# Fitting a helical minibinder to a CopY family regulator

How does a small protein cover a surface that is both oily and charged? The target, a bacterial CopY family transcriptional regulator, presents mostly helices, with alanines and leucines lying among arginines. A binder has to bury the nonpolar parts without leaving charged groups stranded. All structures and binding effects here are computed, not measured, and may be mistaken.

Target sequence: MKSHFHSIAQLTRRERQIMDVLFQRGEASVAEVIEHLPDPPGYSAVRALLRLMEQKGYVTHHEQGAKYIYRPAIAPESARKSAVVRLLETFFHGSAEHAVAALLDHSAAELSDEQAARLVALIEQHRQGGSGS

Starting binder, 91 residues: SSSSAAEEFRAALSRFSSLVNQFQRMVDRGEYHTPEFEEVSDQAWDAERALEKLEPSSPKEALAREVAGALFELALEEYIALLEAEEDDDQ

Predicted structure:
């Protein structure tokens, strides 16, 4: 099964294994992916991989009852913007600095300076299409 | 005081944020190969889904939810990077 989007060289080994499962089955839940992976990592690792792969544009999901069902994305070049970036564009016209400042003013007691700095970096990364090129 | 819906949303957000913090600490300490880590991960996932079903009472609450999710994603990126480094070292 060759990749149907641009270079498969951008996939890590585990991401490639997951994509192979999804292409073979059409779609799958996290549990179904685990059942068909060779030497599967833990549930938390597969769930994390699928969520991050969706950020990179490799997969999409829909809800079926209480669970997420994942499938390969058709157009990986048009990687899905994160929910944070979409919200920033809607409420702050893409101004991450304004959104972060507003959050810190409201929720300062619940965020550390380190977490706030990580948030700024994450927002900047996702605004620039964070997975490269 | 504030409305019951706003209190429910803030409580759910606080719970999710606390679980993300615990997840991050376990990743930082290398404690991500344990049943305890798997349970914290499941709890964080469940808390995020529960929070997603609640209606925020303001744009600030909606943003705070998205920010907490972004912090979780950052922790997930670190976790996966550590796992990938371990797999590469086995090669």

The binder initially meets the target through its second and third helices. Each design mutates the incumbent, the best binder so far, and is compared with it.

## 1. W45Y/Y79V/I80E

What happens when two aromatics shrink and an isoleucine becomes an acid?

Result: The design underperforms in silico, with no reliable pose. In the incumbent, binder W45 lies against target R47 and Y68, while binder Y79 and I80 cover target A45 and A48. Putting a charge on that nonpolar patch may be costly, but the mutations cannot be separated here.

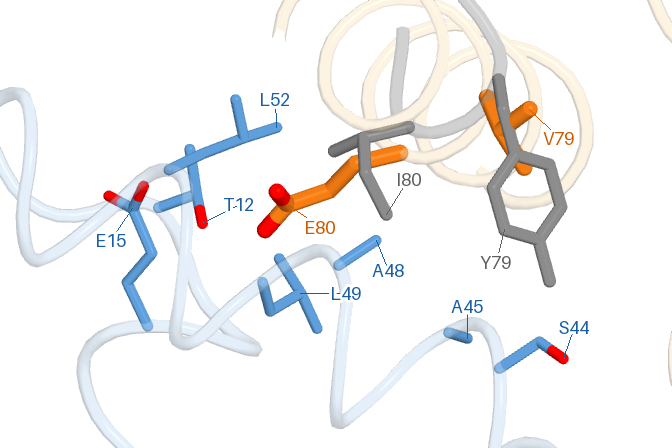
I80E and Y79V, laid onto the earlier pose near target A45, A48, L49 and L52, with old side chains gray, new ones orange and target residues blue. Each close-up shows one of several predicted models, with close polar atoms joined by dashes; some don't hold up in repeat predictions, and the text doesn't count them.

## 2. Q24K

Does a positive charge on helix 1 matter?

Result: Predicted binding is essentially unchanged. The glutamine only grazes target R118 and the lysine only grazes target G94, so neither has much to contribute. The starting design remains the incumbent.

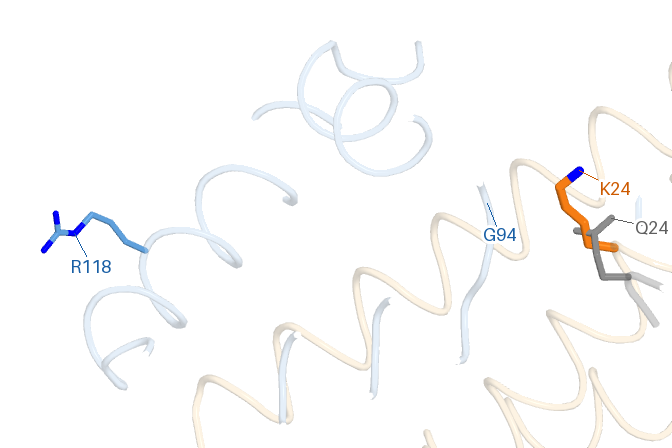
Q24K with target G94 and R118.

## 3. E38V/L74M/E77D

What comes of a valine, a methionine and a shorter acid together?

Result: The prediction is about level, and the incumbent stays. Binder M74 packs against target L122, which the leucine hardly reached, and binder D77 keeps the contact with target L52. The pose shifts, however, and binder positions 38 and 41 lose their hydrogen bonds to target S44. Gains and losses may cancel.

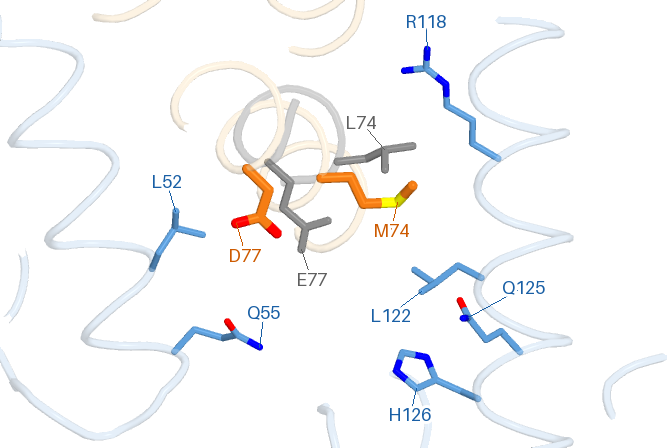
L74M and E77D near target L52, R118 and L122.

## 4. L71Y

How does a tyrosine fare in place of this helix 3 leucine?

Result: It roughly ties in silico and is not kept. The leucine rests on target Q115, whereas the tyrosine hydrogen-bonds to the backbone of target F92 and packs there and against S95, A96 and A99. Binder helix 1 gains contacts too, while binder E52 loses its hydrogen bond to target Y68. New contacts need not add up to a better design.

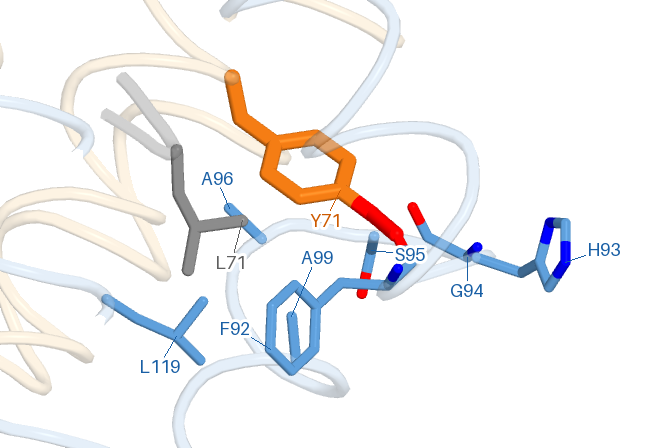
L71Y with target F92, S95, A96 and A99.

## 5. A70V

What does a little more bulk do at position 70?

Result: The design comes out about even, though its pose is uncertain. The alanine has no consistent target contact and the valine cannot be placed reliably, so contacts explain little. The incumbent stays.

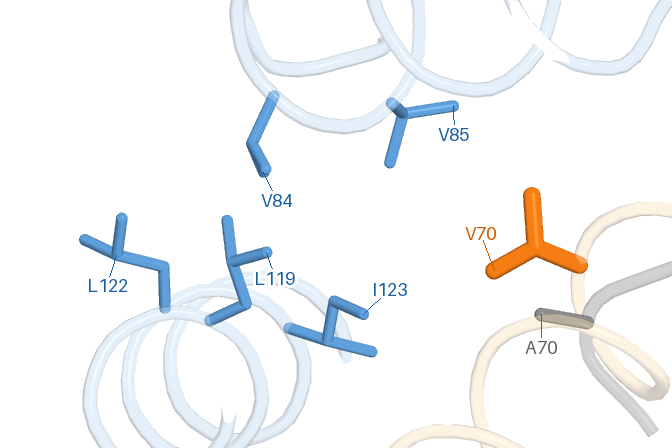
A70V near target V84, V85 and L122.

## 6. I80F

Can an aromatic ring stand in for a branched side chain?

Result: This mutation is expected to hurt. Binder I80 fits among target A45, A48, L49 and L52, and with phenylalanine no dependable pose emerges. Both residues are hydrophobic, so the likely problem is size or shape.

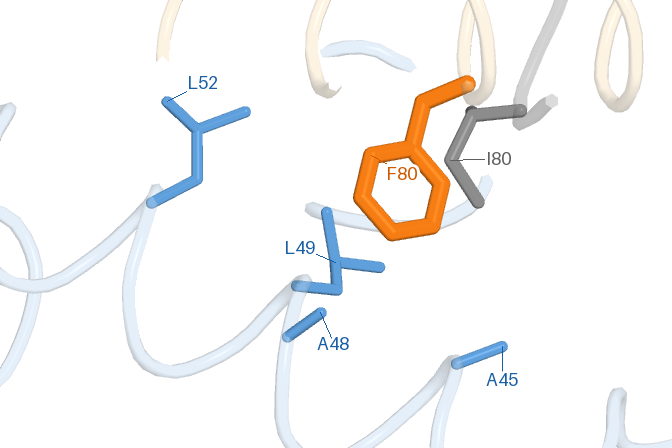
I80F with target A45, A48, L49 and L52.

## 7. Y79V

What does this mutation from design 1 do alone?

Result: Predicted binding is reduced, and the pose becomes unreliable. Binder Y79 covers target A45 and A48 and hydrogen-bonds to the A45 backbone. Valine has neither the reach nor the hydroxyl, and either loss could matter. This could account for design 1, though it does not clear the other mutations there.

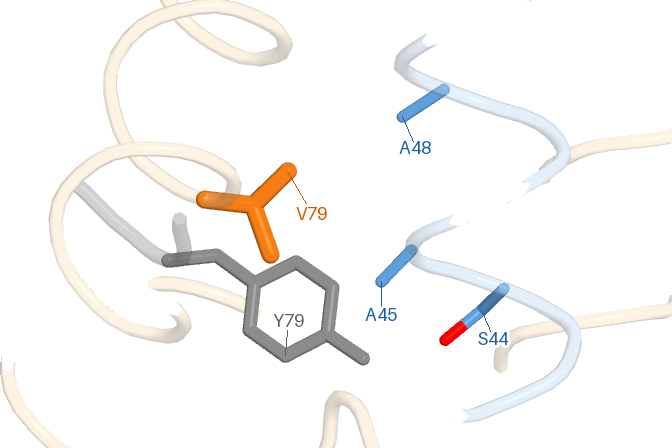
Y79V with target S44, A45 and A48.

## 8. E48R/F72W/E78Q

What follows from reversing one charge, removing another and enlarging a ring?

Result: The computed outcome hardly moves, so none is kept. Binder position 48 trades a salt bridge with target R51 for a hydrogen bond to target Q55, which binder W72 just brushes. Binder Q78 hydrogen-bonds to target R118 in place of a salt bridge. In the shifted pose, binder D42 pairs with target R51, perhaps compensating.

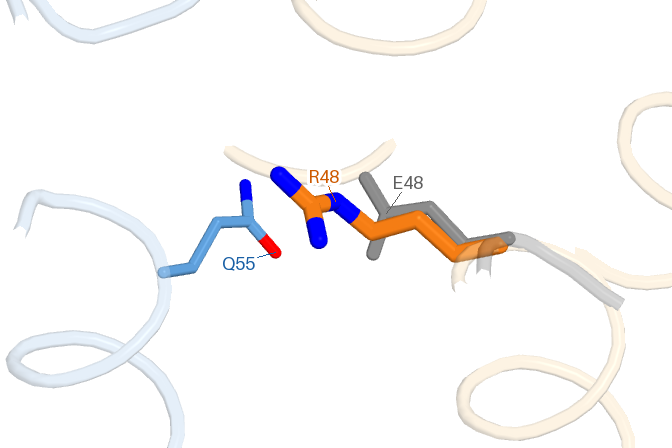
E48R with target Q55, the old binder laid onto the new pose.

## 9. F37Q/L76K/L83A

What if three hydrophobic side chains become polar, charged or smaller?

Result: The design comes out behind in the prediction and has no trustworthy pose. Binder F37 and L83 make only glancing contacts, but L76 packs against target A48 and L52. A lysine on that nonpolar surface, near target arginines, is the natural suspect, though it is never tested alone.

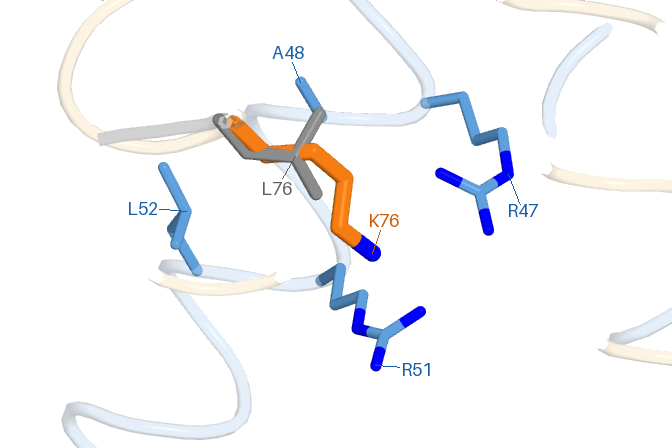
L76K laid onto the earlier pose, with target R47, A48, R51 and L52.

## 10. E84W

How does a large aromatic compare with an acid here?

Result: Predicted binding stays much the same, as does the incumbent. The glutamate hydrogen-bonds to target T12 but sits near the like charge of target E15. Tryptophan gives up the bond, removes that repulsion and packs against target T12 and L49, apparently an even exchange.

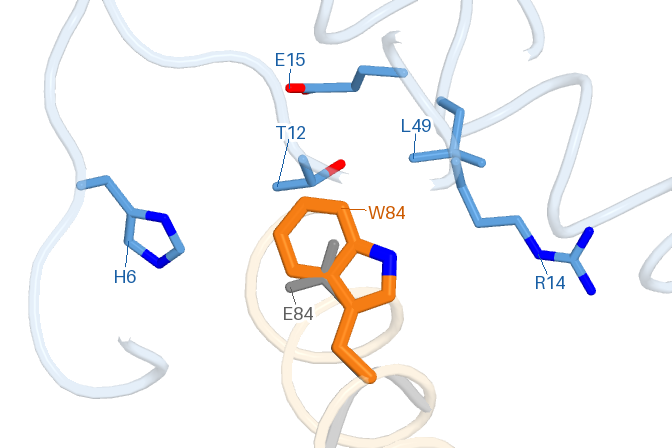
E84W with target T12, E15 and L49, the old binder laid onto the new pose.

## 11. W45F

What does a smaller ring do on helix 2?

Result: W45F outperforms the incumbent in silico and replaces it. Tryptophan lies against target R47 and Y68; phenylalanine, in a shifted pose, lies against target R47, A48 and R51. Binder D46 gains a salt bridge to target R47, although binder R49 also nears that positive charge. The compact ring plausibly nests better between the nonpolar stems of the target arginines.

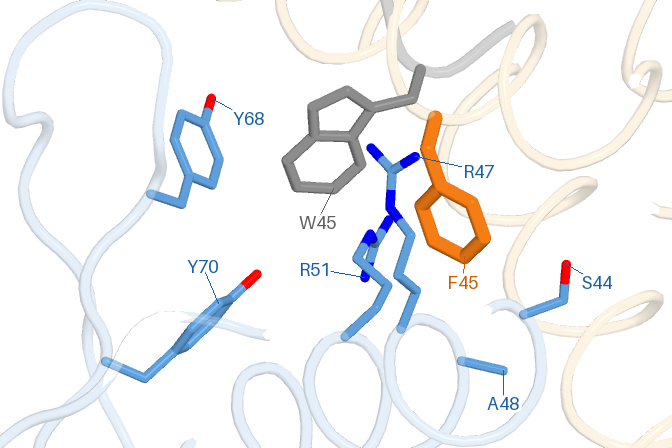
W45F with target R47, A48, R51 and Y68.

## 12. R10F

Does an aromatic early in helix 1 make a difference?

Result: The prediction shows no real change. The pose moves, but neither side chain holds a steady target contact. The incumbent still carries only W45F.

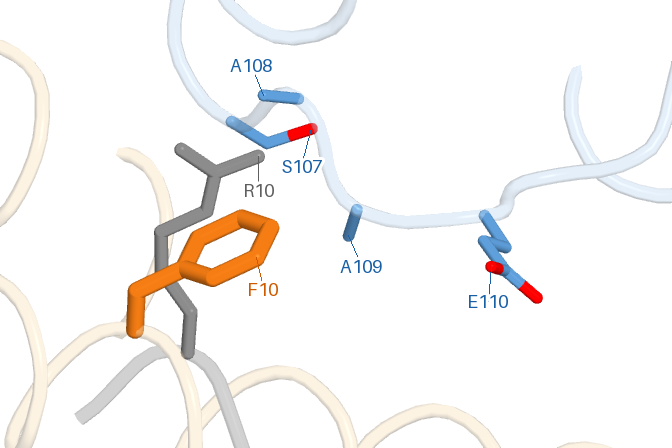
R10F near target S107, A108, A109 and E110.

## 13. F45Y/E48M/K60Y

What do two tyrosines and a methionine bring?

Result: Predicted binding is sharply reduced, and no convincing pose remains. The design adds a hydroxyl to the binder ring that sits against target R47, A48 and R51, and removes the acid paired with R51. Binder K60 only skims target H106 and S107. The helix 2 mutations seem likelier causes, but neither is isolated.

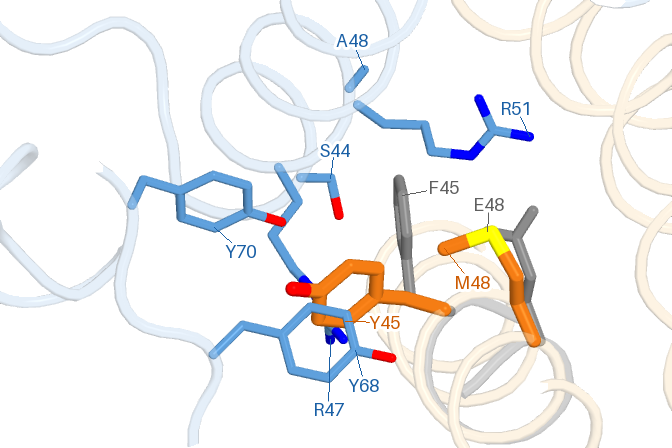
F45Y and E48M laid onto the earlier pose, with target R47, A48 and R51.

## 14. L63F

How does a ring compare with leucine near the start of helix 3?

Result: L63F comes out ahead in the prediction and joins W45F in the incumbent. Leucine touches target L87 and L103; phenylalanine keeps these and reaches target F91, F92 and A108. The ring probably fills this hydrophobic patch more fully. Binder V67 moves from target L103 and L119 to L111, and binder E52 gains a salt bridge with target R80.

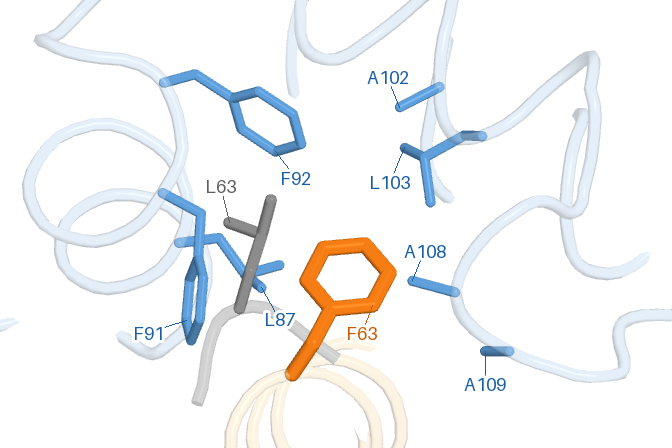
L63F with target L87, F91, F92, L103 and A108.

## 15. E87M

Can methionine replace the glutamate late in helix 3?

Result: The mutation is expected to hurt, and is dropped. Binder E87 forms a salt bridge with target R14, whereas methionine scarcely meets target R13 or R14. This basic spot appears to call for a negative charge.

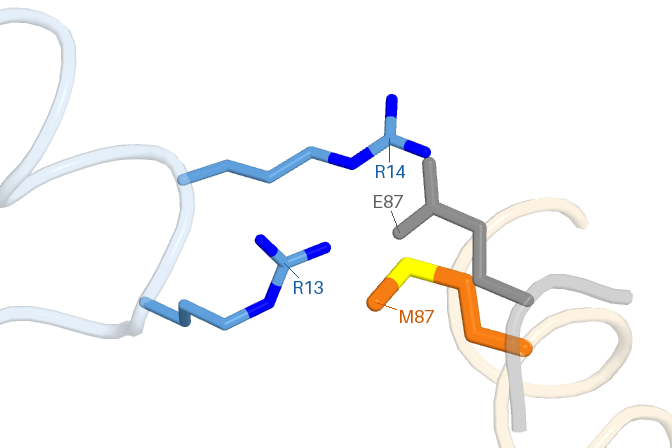
E87M with target R13 and R14.

## 16. R49Q/E66P/L71F

What happens when two charges go and a leucine becomes aromatic?

Result: Predicted binding is improved, and all three enter the incumbent. Binder F71 adds target L111 to the leucine's contacts with Q115 and L119. Binder Q49 still rests on target Y68 but loses a hydrogen bond to the target A66 backbone; removing its charge may ease repulsion from target R47.

Binder P66 makes no steady contact, and binder E73 takes over the salt bridge to target R86. Binder F63 loses target L87 and F92, and the bridge to target R80 goes. No single mutation can be credited.

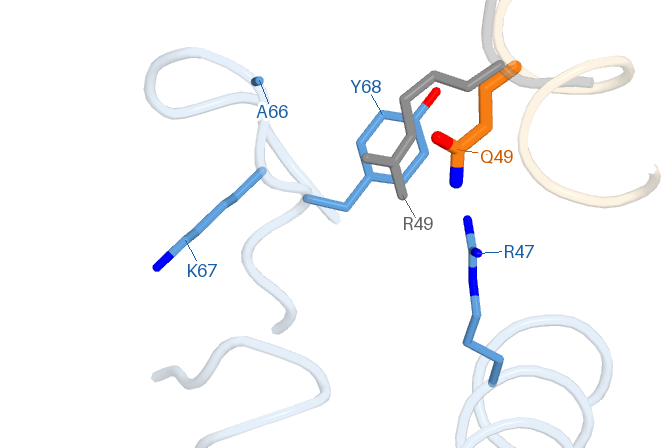
R49Q with target R47, A66 and Y68.

## 17. G69I

What does a branched side chain do in place of glycine?

Result: The design draws level in silico and is not kept. Glycine barely reaches target R51, while isoleucine packs against target A83. Binder E73 loses its bridge to target R86, and binder F63 exchanges target F91 for L87, which may offset the added packing.

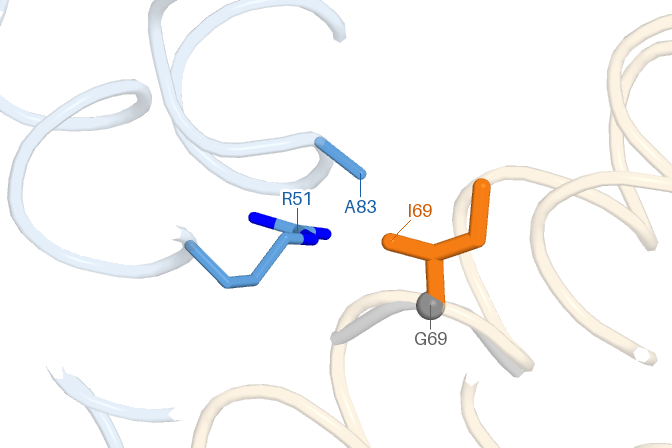
G69I with target R51 and A83, the old binder laid onto the new pose.

## 18. L74M

How does this mutation from design 3 behave alone on the present incumbent?

Result: Predicted binding is about unchanged. Binder L74 now packs against target V84, and methionine holds no steady contact, so that packing seems to contribute little. Leucine stays.

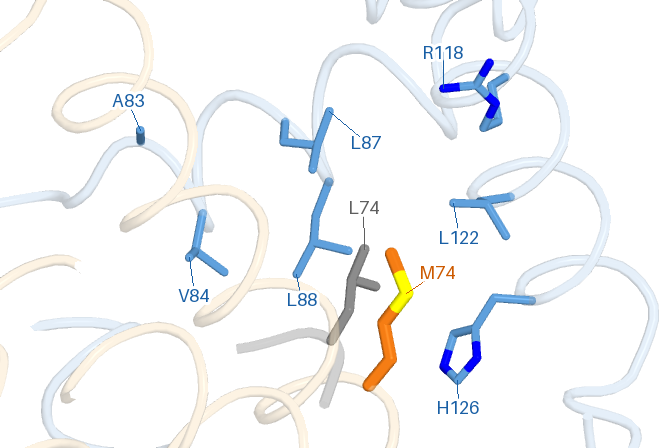
L74M near target V84, L87 and L122.

## 19. F45Y/F71L/L76I

What is the effect of a hydroxyl, a reversion and a leucine isomer?

Result: The design falls far behind in the prediction. Binder Y45 keeps target R47 but loses A48 and R51, while L71 and I76 keep their predecessors' partners. Salt bridges to target E63 and R86 vanish, as does packing between binder I80 and target A45, despite a few new contacts elsewhere. Every design with binder Y45 underperforms, which casts suspicion on the hydroxyl, but each carries other mutations.

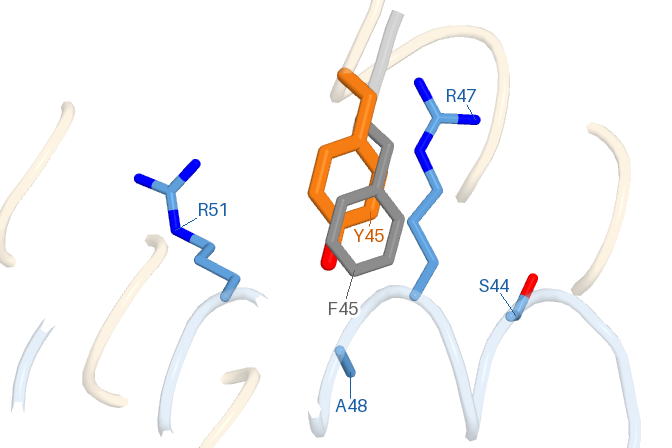
F45Y with target S44, R47, A48 and R51.

## What does this target want?

The overall best is design 16, carrying W45F/R49Q/L63F/E66P/L71F. It far outperforms the start in silico, and its interface is predicted with confidence.

Final binder: SSSSAAEEFRAALSRFSSLVNQFQRMVDRGEYHTPEFEEVSDQAFDAEQALEKLEPSSPKEAFARPVAGAFFELALEEYIALLEAEEDDDQ

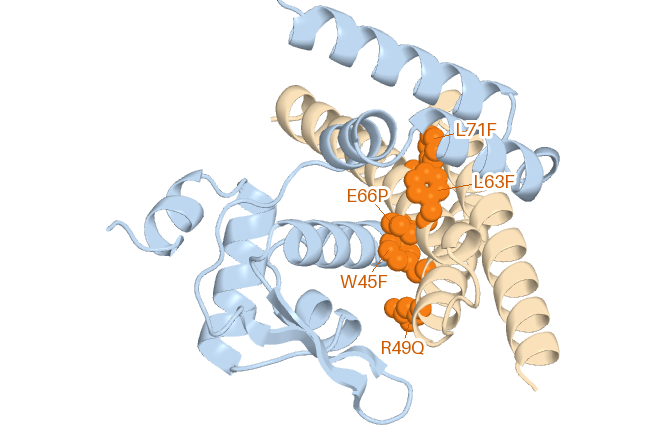
The final complex, with the target pale blue, the binder pale orange and side chains that differ from the start as orange spheres.

The predictions favor close-fitting nonpolar side chains over target A45, A48, L49 and L52. Binder Y79 and I80 have the most direct support, with L76 beside them. They also favor phenylalanine at binder 45, against target R47 and R51, and at binder 63, by target F91. Binder F71, against target L111, Q115 and L119, is supported only together with Q49 and P66.

Around this packing, the favored design offers acids to target arginines: binder E87 to R13 and R14, D42 and D46 to R47, E48 and E73 to R51, and E73 also to R86. Of these, only E87 is tested alone.

The predictions argue against shrinking binder 79 to valine, enlarging 80 to phenylalanine, or replacing the acid at 87 with methionine. Less certainly, they disfavor tyrosine at binder 45 and charges at 76 or 80.